How can a small helical protein cover a surface where greasy side chains lie among polar groups and exposed backbone? That is the problem posed by this largely helical site on an HTH arsR-type domain-containing protein from the Terrabacteria group.

Target sequence: MAAIFKVLGEPARLQVLSLIAAQPAKEACVCQLTEPLGLSQPTVSHHLKVLYEAGLLQKERRGTWIFYRLVPERIEALRNALALPTQTH

Starting 71-residue minibinder: SSKNEILNFVEKFRAAAIAFQDKEMERRANETLEKIRNSDSELVQRRLLARVFDAFLGFGKKVKARLKARQ

Predicted structure:
């Protein structure tokens, strides 16, 4: 719980994750995120790095661009960890 | 306490929904906050948290509509 609160404990970082989730291919580059968030490129890049290091995003170089894409299995694992079900009968 | 941590987390989803001007998600976050406040069960509180997280990220349906307006 504590590590996940650190990763998702900032509204701007939640917005980054949600914007990527909204894309048709669940991916975006930094340039697509700066304007809707009203944040600088270094700030958006920092949030992307945190999400990538947490395993929630993967990245792929396409020419001179880097695209970040949701890792669906990791998002589902995170959702299940938040629920932390103690199996009750 | 864990209840206050869970409430703070849902508040962050609410803040993100407001920033996206997503009134339906904002309403859902508000309802979730009330249900958590009225519950003494951490299991119930965590399940409510997980549901709002899943709805917020719902793999993009509601947030996508808001992004179209920003052109």
């Amino acid at each position: 719980m504590a590590a996940i609160f650190k990763v998702l404990g900032e509204p701007a970082r939640l917005q980054v994750l949600s914007l990527i989730a909204a894309q048709p291919a669940k991916e975006a580059c930094v340039c697509q995120l700066t304007e809707p968030l009203g944040l600088s490129q270094p700030t958006v890049s920092h949030h992307l790095k945190v999400l990538y290091e947490a395993g929630l995003l993967q990245k792929e170089r396409r020419g001179t661009w880097i695209f970040y894409r949701l890792v669906p299995e990791r998002i589902e694992a995170l959702r299940n960890a938040l629920a932390l079900p103690t199996q009750t009968h | 306490s864990s209840k206050n941590e869970i409430l703070n987390f849902v508040e962050k989803f609410r803040a993100a929904a407001i920033a996206f001007q997503d009134k339906e998600m904002e309403r859902r976050a508000n309802e979730t906050l009330e249900k958590i406040r009225n519950s003494d069960s951490e299991l119930v509180q965590r399940r409510l948290l997980a549901r709002v997280f899943d709805a917020f990220l719902g793999f993009g349906k509601k947030v996508k509509a808001r992004l179209k307006a920003r052109q």

All structures and binding outcomes here are computed predictions, not experimental findings. Each design makes substitutions in the binder and is compared with the best design so far, and only improvements are carried forward.

## Design 1

Is binding gained or reduced with K to L at position 64?

Prediction: Gained. On binder helix 3, lysine only grazes target A22, whereas leucine rests against both A22 and L19. A nonpolar side chain probably suits this greasy patch. L64 is kept.

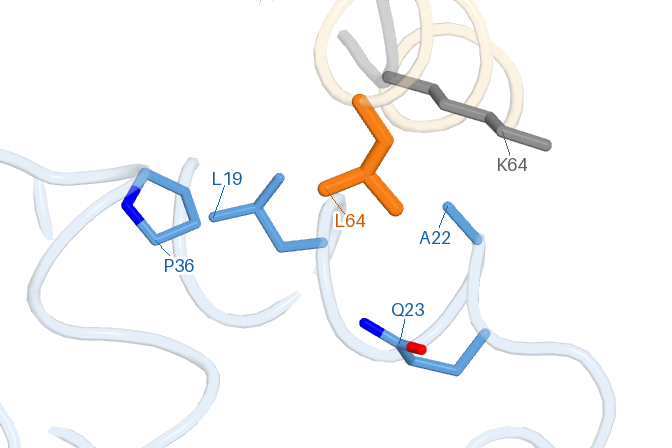
K to L at position 64 near target L19, A22, Q23 and P36, with the old binder overlaid on the new pose (old side chain gray, new orange, target blue). Only one of the repeated predictions is pictured each time, with dashes for its possible hydrogen bonds; the description keeps to bonds found in a majority of the models.

## Design 2

With A to S at position 19 and G to D at position 58, is binding tighter, looser or the same?

Prediction: Looser. Serine hydrogen-bonds to target Q15, which alanine only brushes, and position 58 makes no lasting contact either way. However, binder A16 loses target L14 and binder F53 loses target I75, which may outweigh the new bond.

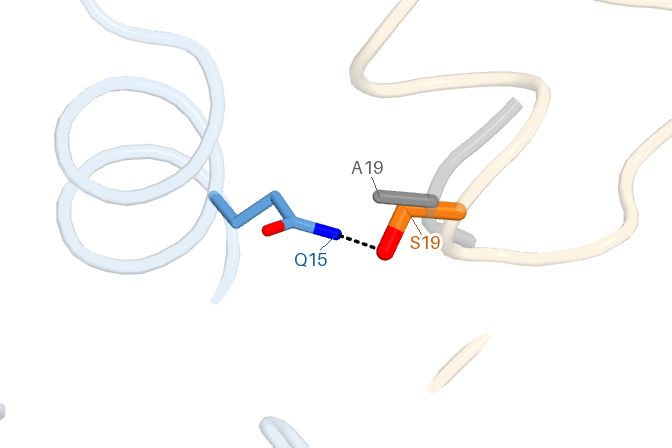
A to S at position 19, beside target Q15.

## Design 3

A colleague expects K to F at position 12, F to L at position 13 and V to A at position 63 to weaken binding together. Is that so?

Prediction: Yes, it weakens. Binder F12 adds target E10 to its neighbors and binder L13 retains target L14, but the shorter A63 loses target L19. Other contacts shift too, and no single substitution can be blamed.

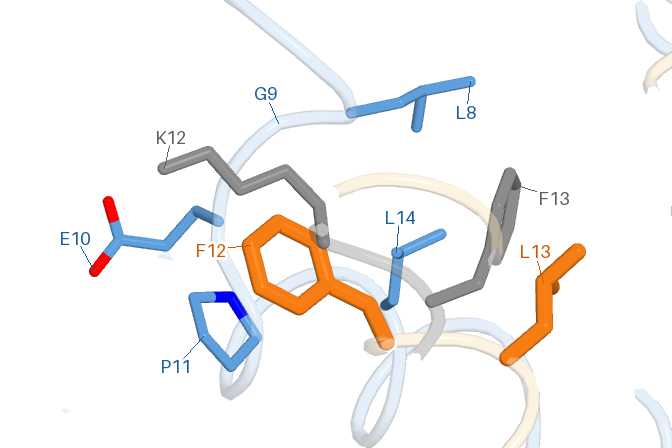
K to F at position 12 and F to L at position 13, with target L8 through P11 and L14.

## Design 4

How does R to Y at position 46 look for binding?

Prediction: Very poor; binding deteriorates sharply. Arginine, on helix 3, hydrogen-bonds to the backbone of target A81, L82 and L84. Tyrosine probably cannot reproduce that network, though the variant cannot be placed reliably on the target.

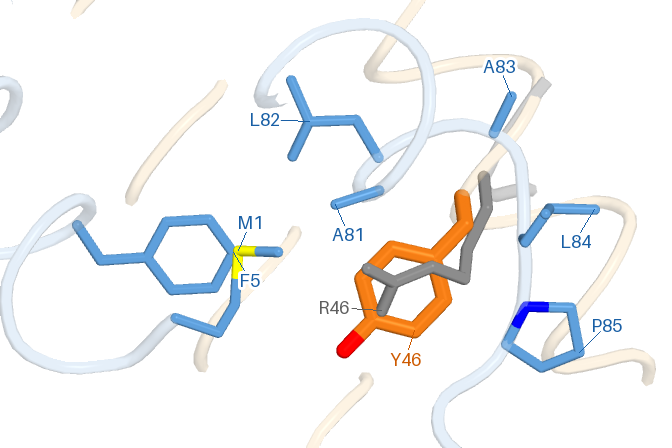
R to Y at position 46, near target A81 through P85.

## Design 5

Is binding gained or reduced with I to F at position 6?

Prediction: Neither; it is about unchanged. Phenylalanine reaches from helix 1 to target F5, where isoleucine has no stable contact. The added contact brings no clear benefit, so this design is set aside.

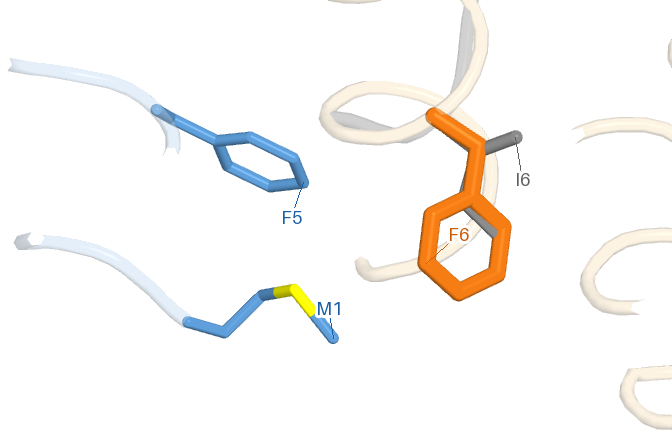
I to F at position 6, with target M1 and F5.

## Design 6

What is the verdict on F to Y at position 20, R to L at position 46 and F to I at position 53: tighter, looser or the same?

Prediction: Much looser, with no dependable bound arrangement. Beforehand, binder F20 meets target Q15 and L19, and binder F53 covers target I75, L78, R79 and L82. Losing arginine's hydrogen bonds is a plausible cause, but either ring may also matter.

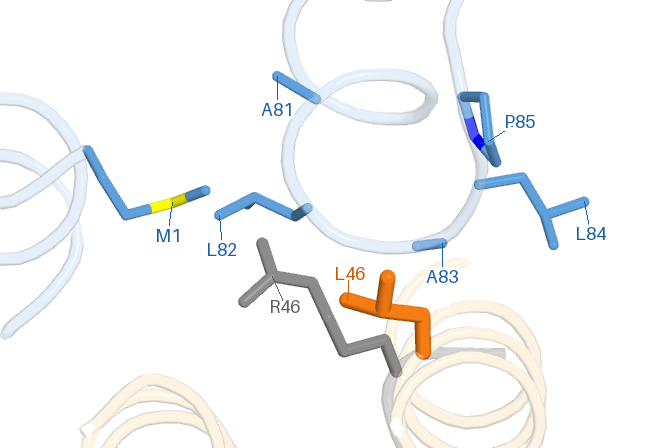
R to L at position 46, near target A81 through P85.

## Design 7

Is it true, as a colleague thinks, that I to F at position 6 with F to I at position 13 weakens binding?

Prediction: No, binding is far stronger. Binder F6 again meets target F5, while I13 only skims target L14, which binder F9 now reaches. The backbone of binder L57 gains a hydrogen bond to target S18. Since F6 alone changes little, I13 appears decisive in this pairing, perhaps by letting its neighbors settle closer. Both are kept.

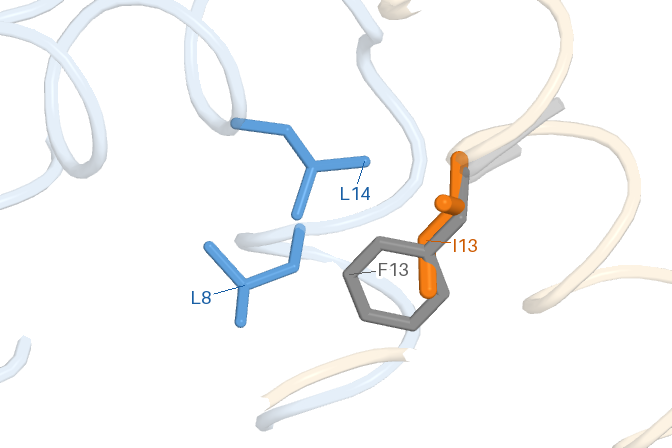
F to I at position 13, with target L8 and L14.

## Design 8

How does R to V at position 46 look for binding?

Prediction: Very poor; binding falls steeply. Valine retains contact with target L82 but gives up A83 through P85 and the hydrogen bonds to the target backbone. Arginine's reach and polar tip both seem important.

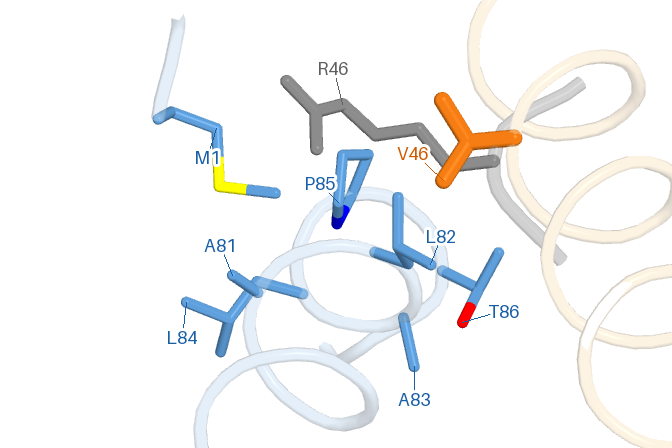
R to V at position 46, near target A81 through T86.

## Design 9

Is binding gained or reduced with V to L at position 63 and L to Y at position 64?

Prediction: Greatly reduced. Position 63 loses its faint contact with target L19. At position 64, leucine sits against target L19 and P36, but tyrosine merely grazes L19. The larger pair may fit this patch badly.

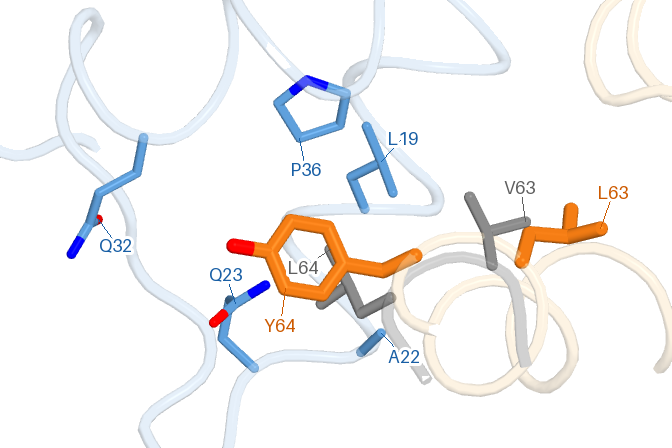
V to L at position 63 and L to Y at position 64, near target L19, A22 and P36.

## Design 10

What is the verdict on F to T at position 56: tighter, looser or the same?

Prediction: Looser. Phenylalanine on helix 3 spans target L14, Q15 and S18, while threonine only brushes L14 and S18, apparently too small to fill the space. Binder positions 56 and 57 also lose their backbone hydrogen bonds to target S18.

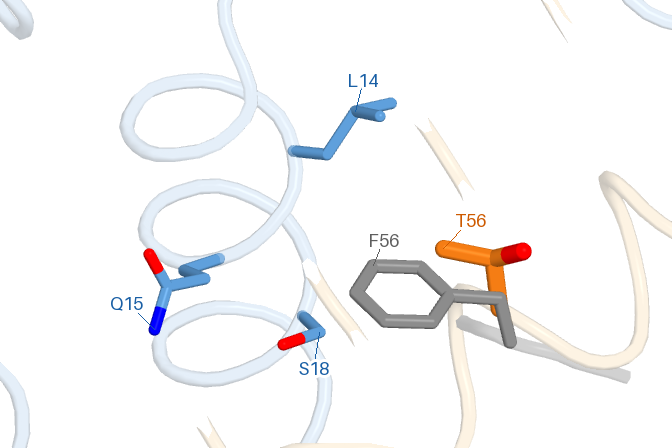
F to T at position 56, with target L14, Q15 and S18.

## Design 11

A colleague suspects that L to K at position 67 weakens binding. Does it?

Prediction: Yes, it does. Lysine, late in helix 3, keeps leucine's contact with target P36 and adds a salt bridge to target E35, while binder F56 loses target Q15. The charge pair may not repay the cost of shedding water.

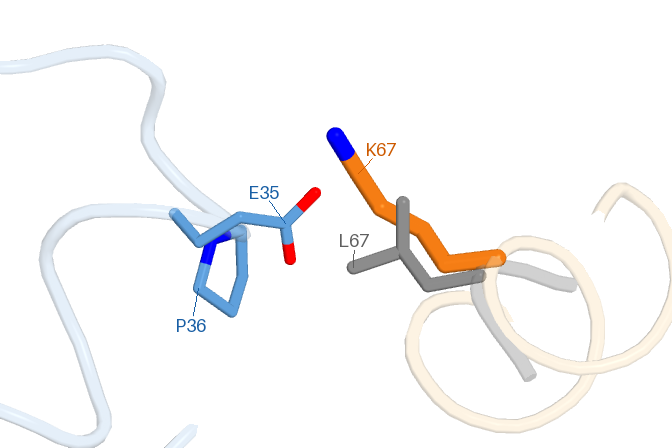
L to K at position 67, with target E35 and P36.

## Design 12

How do E to V at position 5, L to Y at position 49 and F to V at position 59 look for binding?

Prediction: Very promising; binding improves greatly. Position 5 still meets target F5, now with a nonpolar side chain. Binder Y49 keeps target L82 but leaves target F5, and position 59 still skims target S18. Binder F6 gains target A81 and L82, suggesting a better fit, though no substitution earns separate credit. All three are kept.

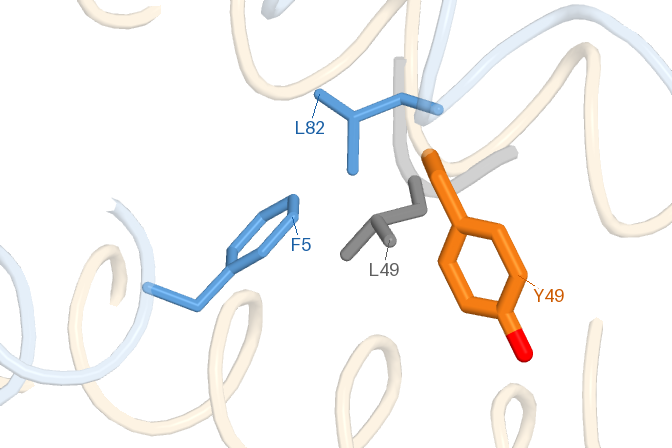
L to Y at position 49, with target F5 and L82.

## Design 13

Is binding gained or reduced with V to E at position 5 and Q to E at position 21?

Prediction: Reduced. Position 5 loses target F5, and binder F6 loses target A81 and L82. Loop position 21 has no stable contact either way. Charge beside the target's ring may be unfavorable, but the two effects are not separated.

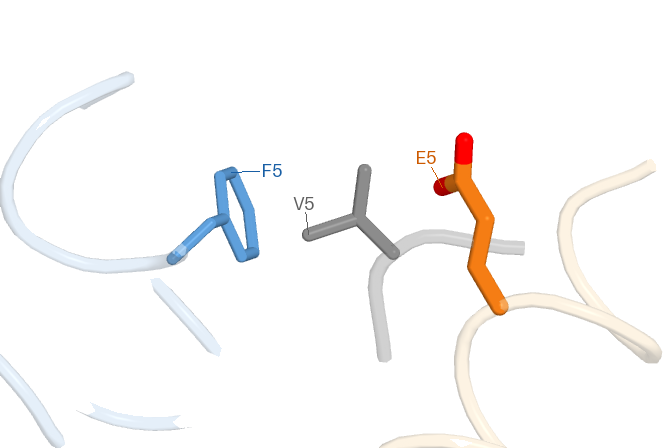
V to E at position 5, beside target F5.

## Design 14

With R to K at position 70, is binding tighter, looser or the same?

Prediction: About the same. Neither side chain steadily engages the target from this end of helix 3, and the positive charge is preserved. Binder R70 stays.

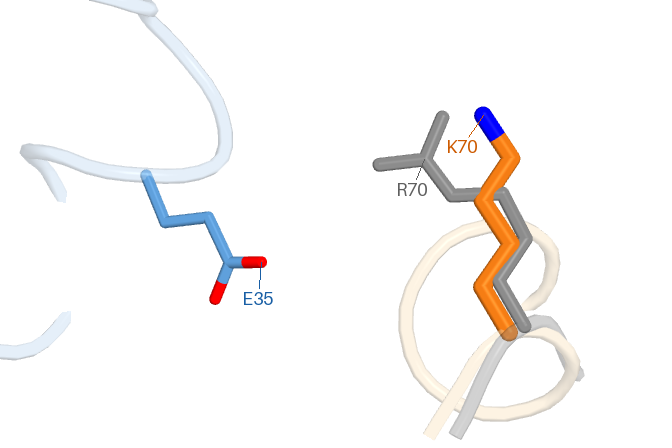
R to K at position 70, with target E35.

## Design 15

Do F to G at position 9, A to T at position 19 and L to Q at position 57 weaken binding, as a colleague believes?

Prediction: Yes, severely, and the variant's placement is uncertain. Beforehand, binder F9 nestles among target F5, L8, L14 and L82, binder L57 meets target L17, and binder A19 brushes target Q15. Lost nonpolar surface is a likely cause, though the blame cannot be divided.

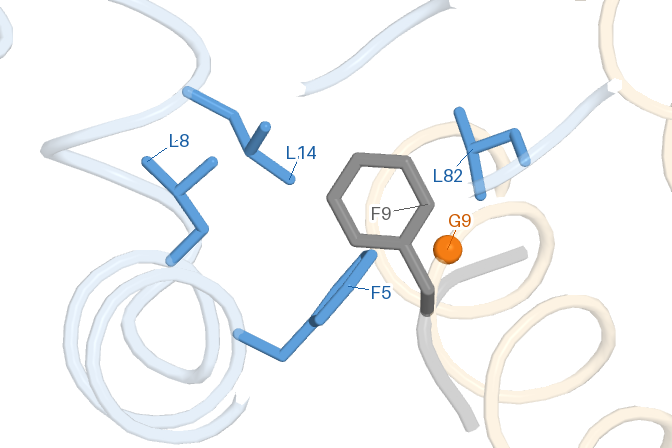
F to G at position 9, overlaid on the earlier pose, with target F5, L8, L14 and L82.

## Design 16

How does G to V at position 60 look for binding?

Prediction: Very poor; binding drops sharply, and no reliable complex emerges. Glycine on helix 3 lies close enough for its backbone to hydrogen-bond with target S18, probably leaving no room for a branched side chain.

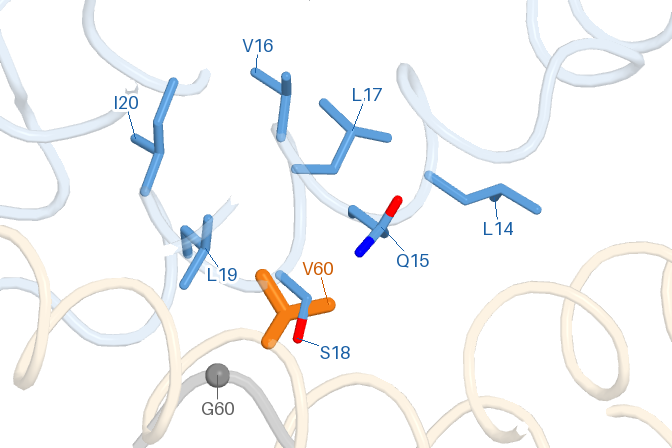
G to V at position 60, overlaid on the earlier pose, with target L14 through I20.

## What the target wants

Design 12 is the best overall and is predicted to bind far better than the start. It carries the new residues V5, F6, I13, Y49, V59 and L64.

Final sequence: SSKNVFLNFVEKIRAAAIAFQDKEMERRANETLEKIRNSDSELVQRRLYARVFDAFLGVGKKVLARLKARQ

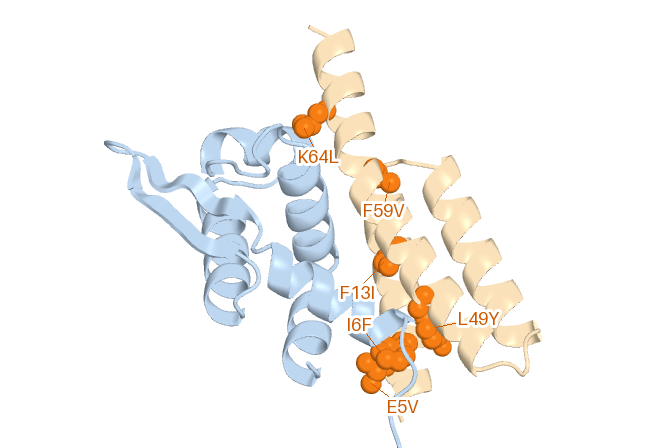
The final complex, with the target pale blue, the binder pale orange and side chains that differ from the start as orange spheres.

The predictions favor a nonpolar face built from binder helices 1 and 3. Binder V5 and the aromatic F6, F9, Y49 and F53 cover the region around target F5 and L82, with isoleucine preferred to phenylalanine at position 13 alongside F6. A large ring suits position 56, and leucines at 64 and 67 suit the patch around target L19 and P36.

The favored polar contacts are specific: binder R46 holds the target backbone, binder D54 pairs with target R79, and the binder backbone at 56, 57 and glycine 60 meets target S18. The predictions argue against replacing R46, adding bulk at 60, enlarging 63 and 64 together, shrinking 56, or trading leucine at 67 for a lysine salt bridge.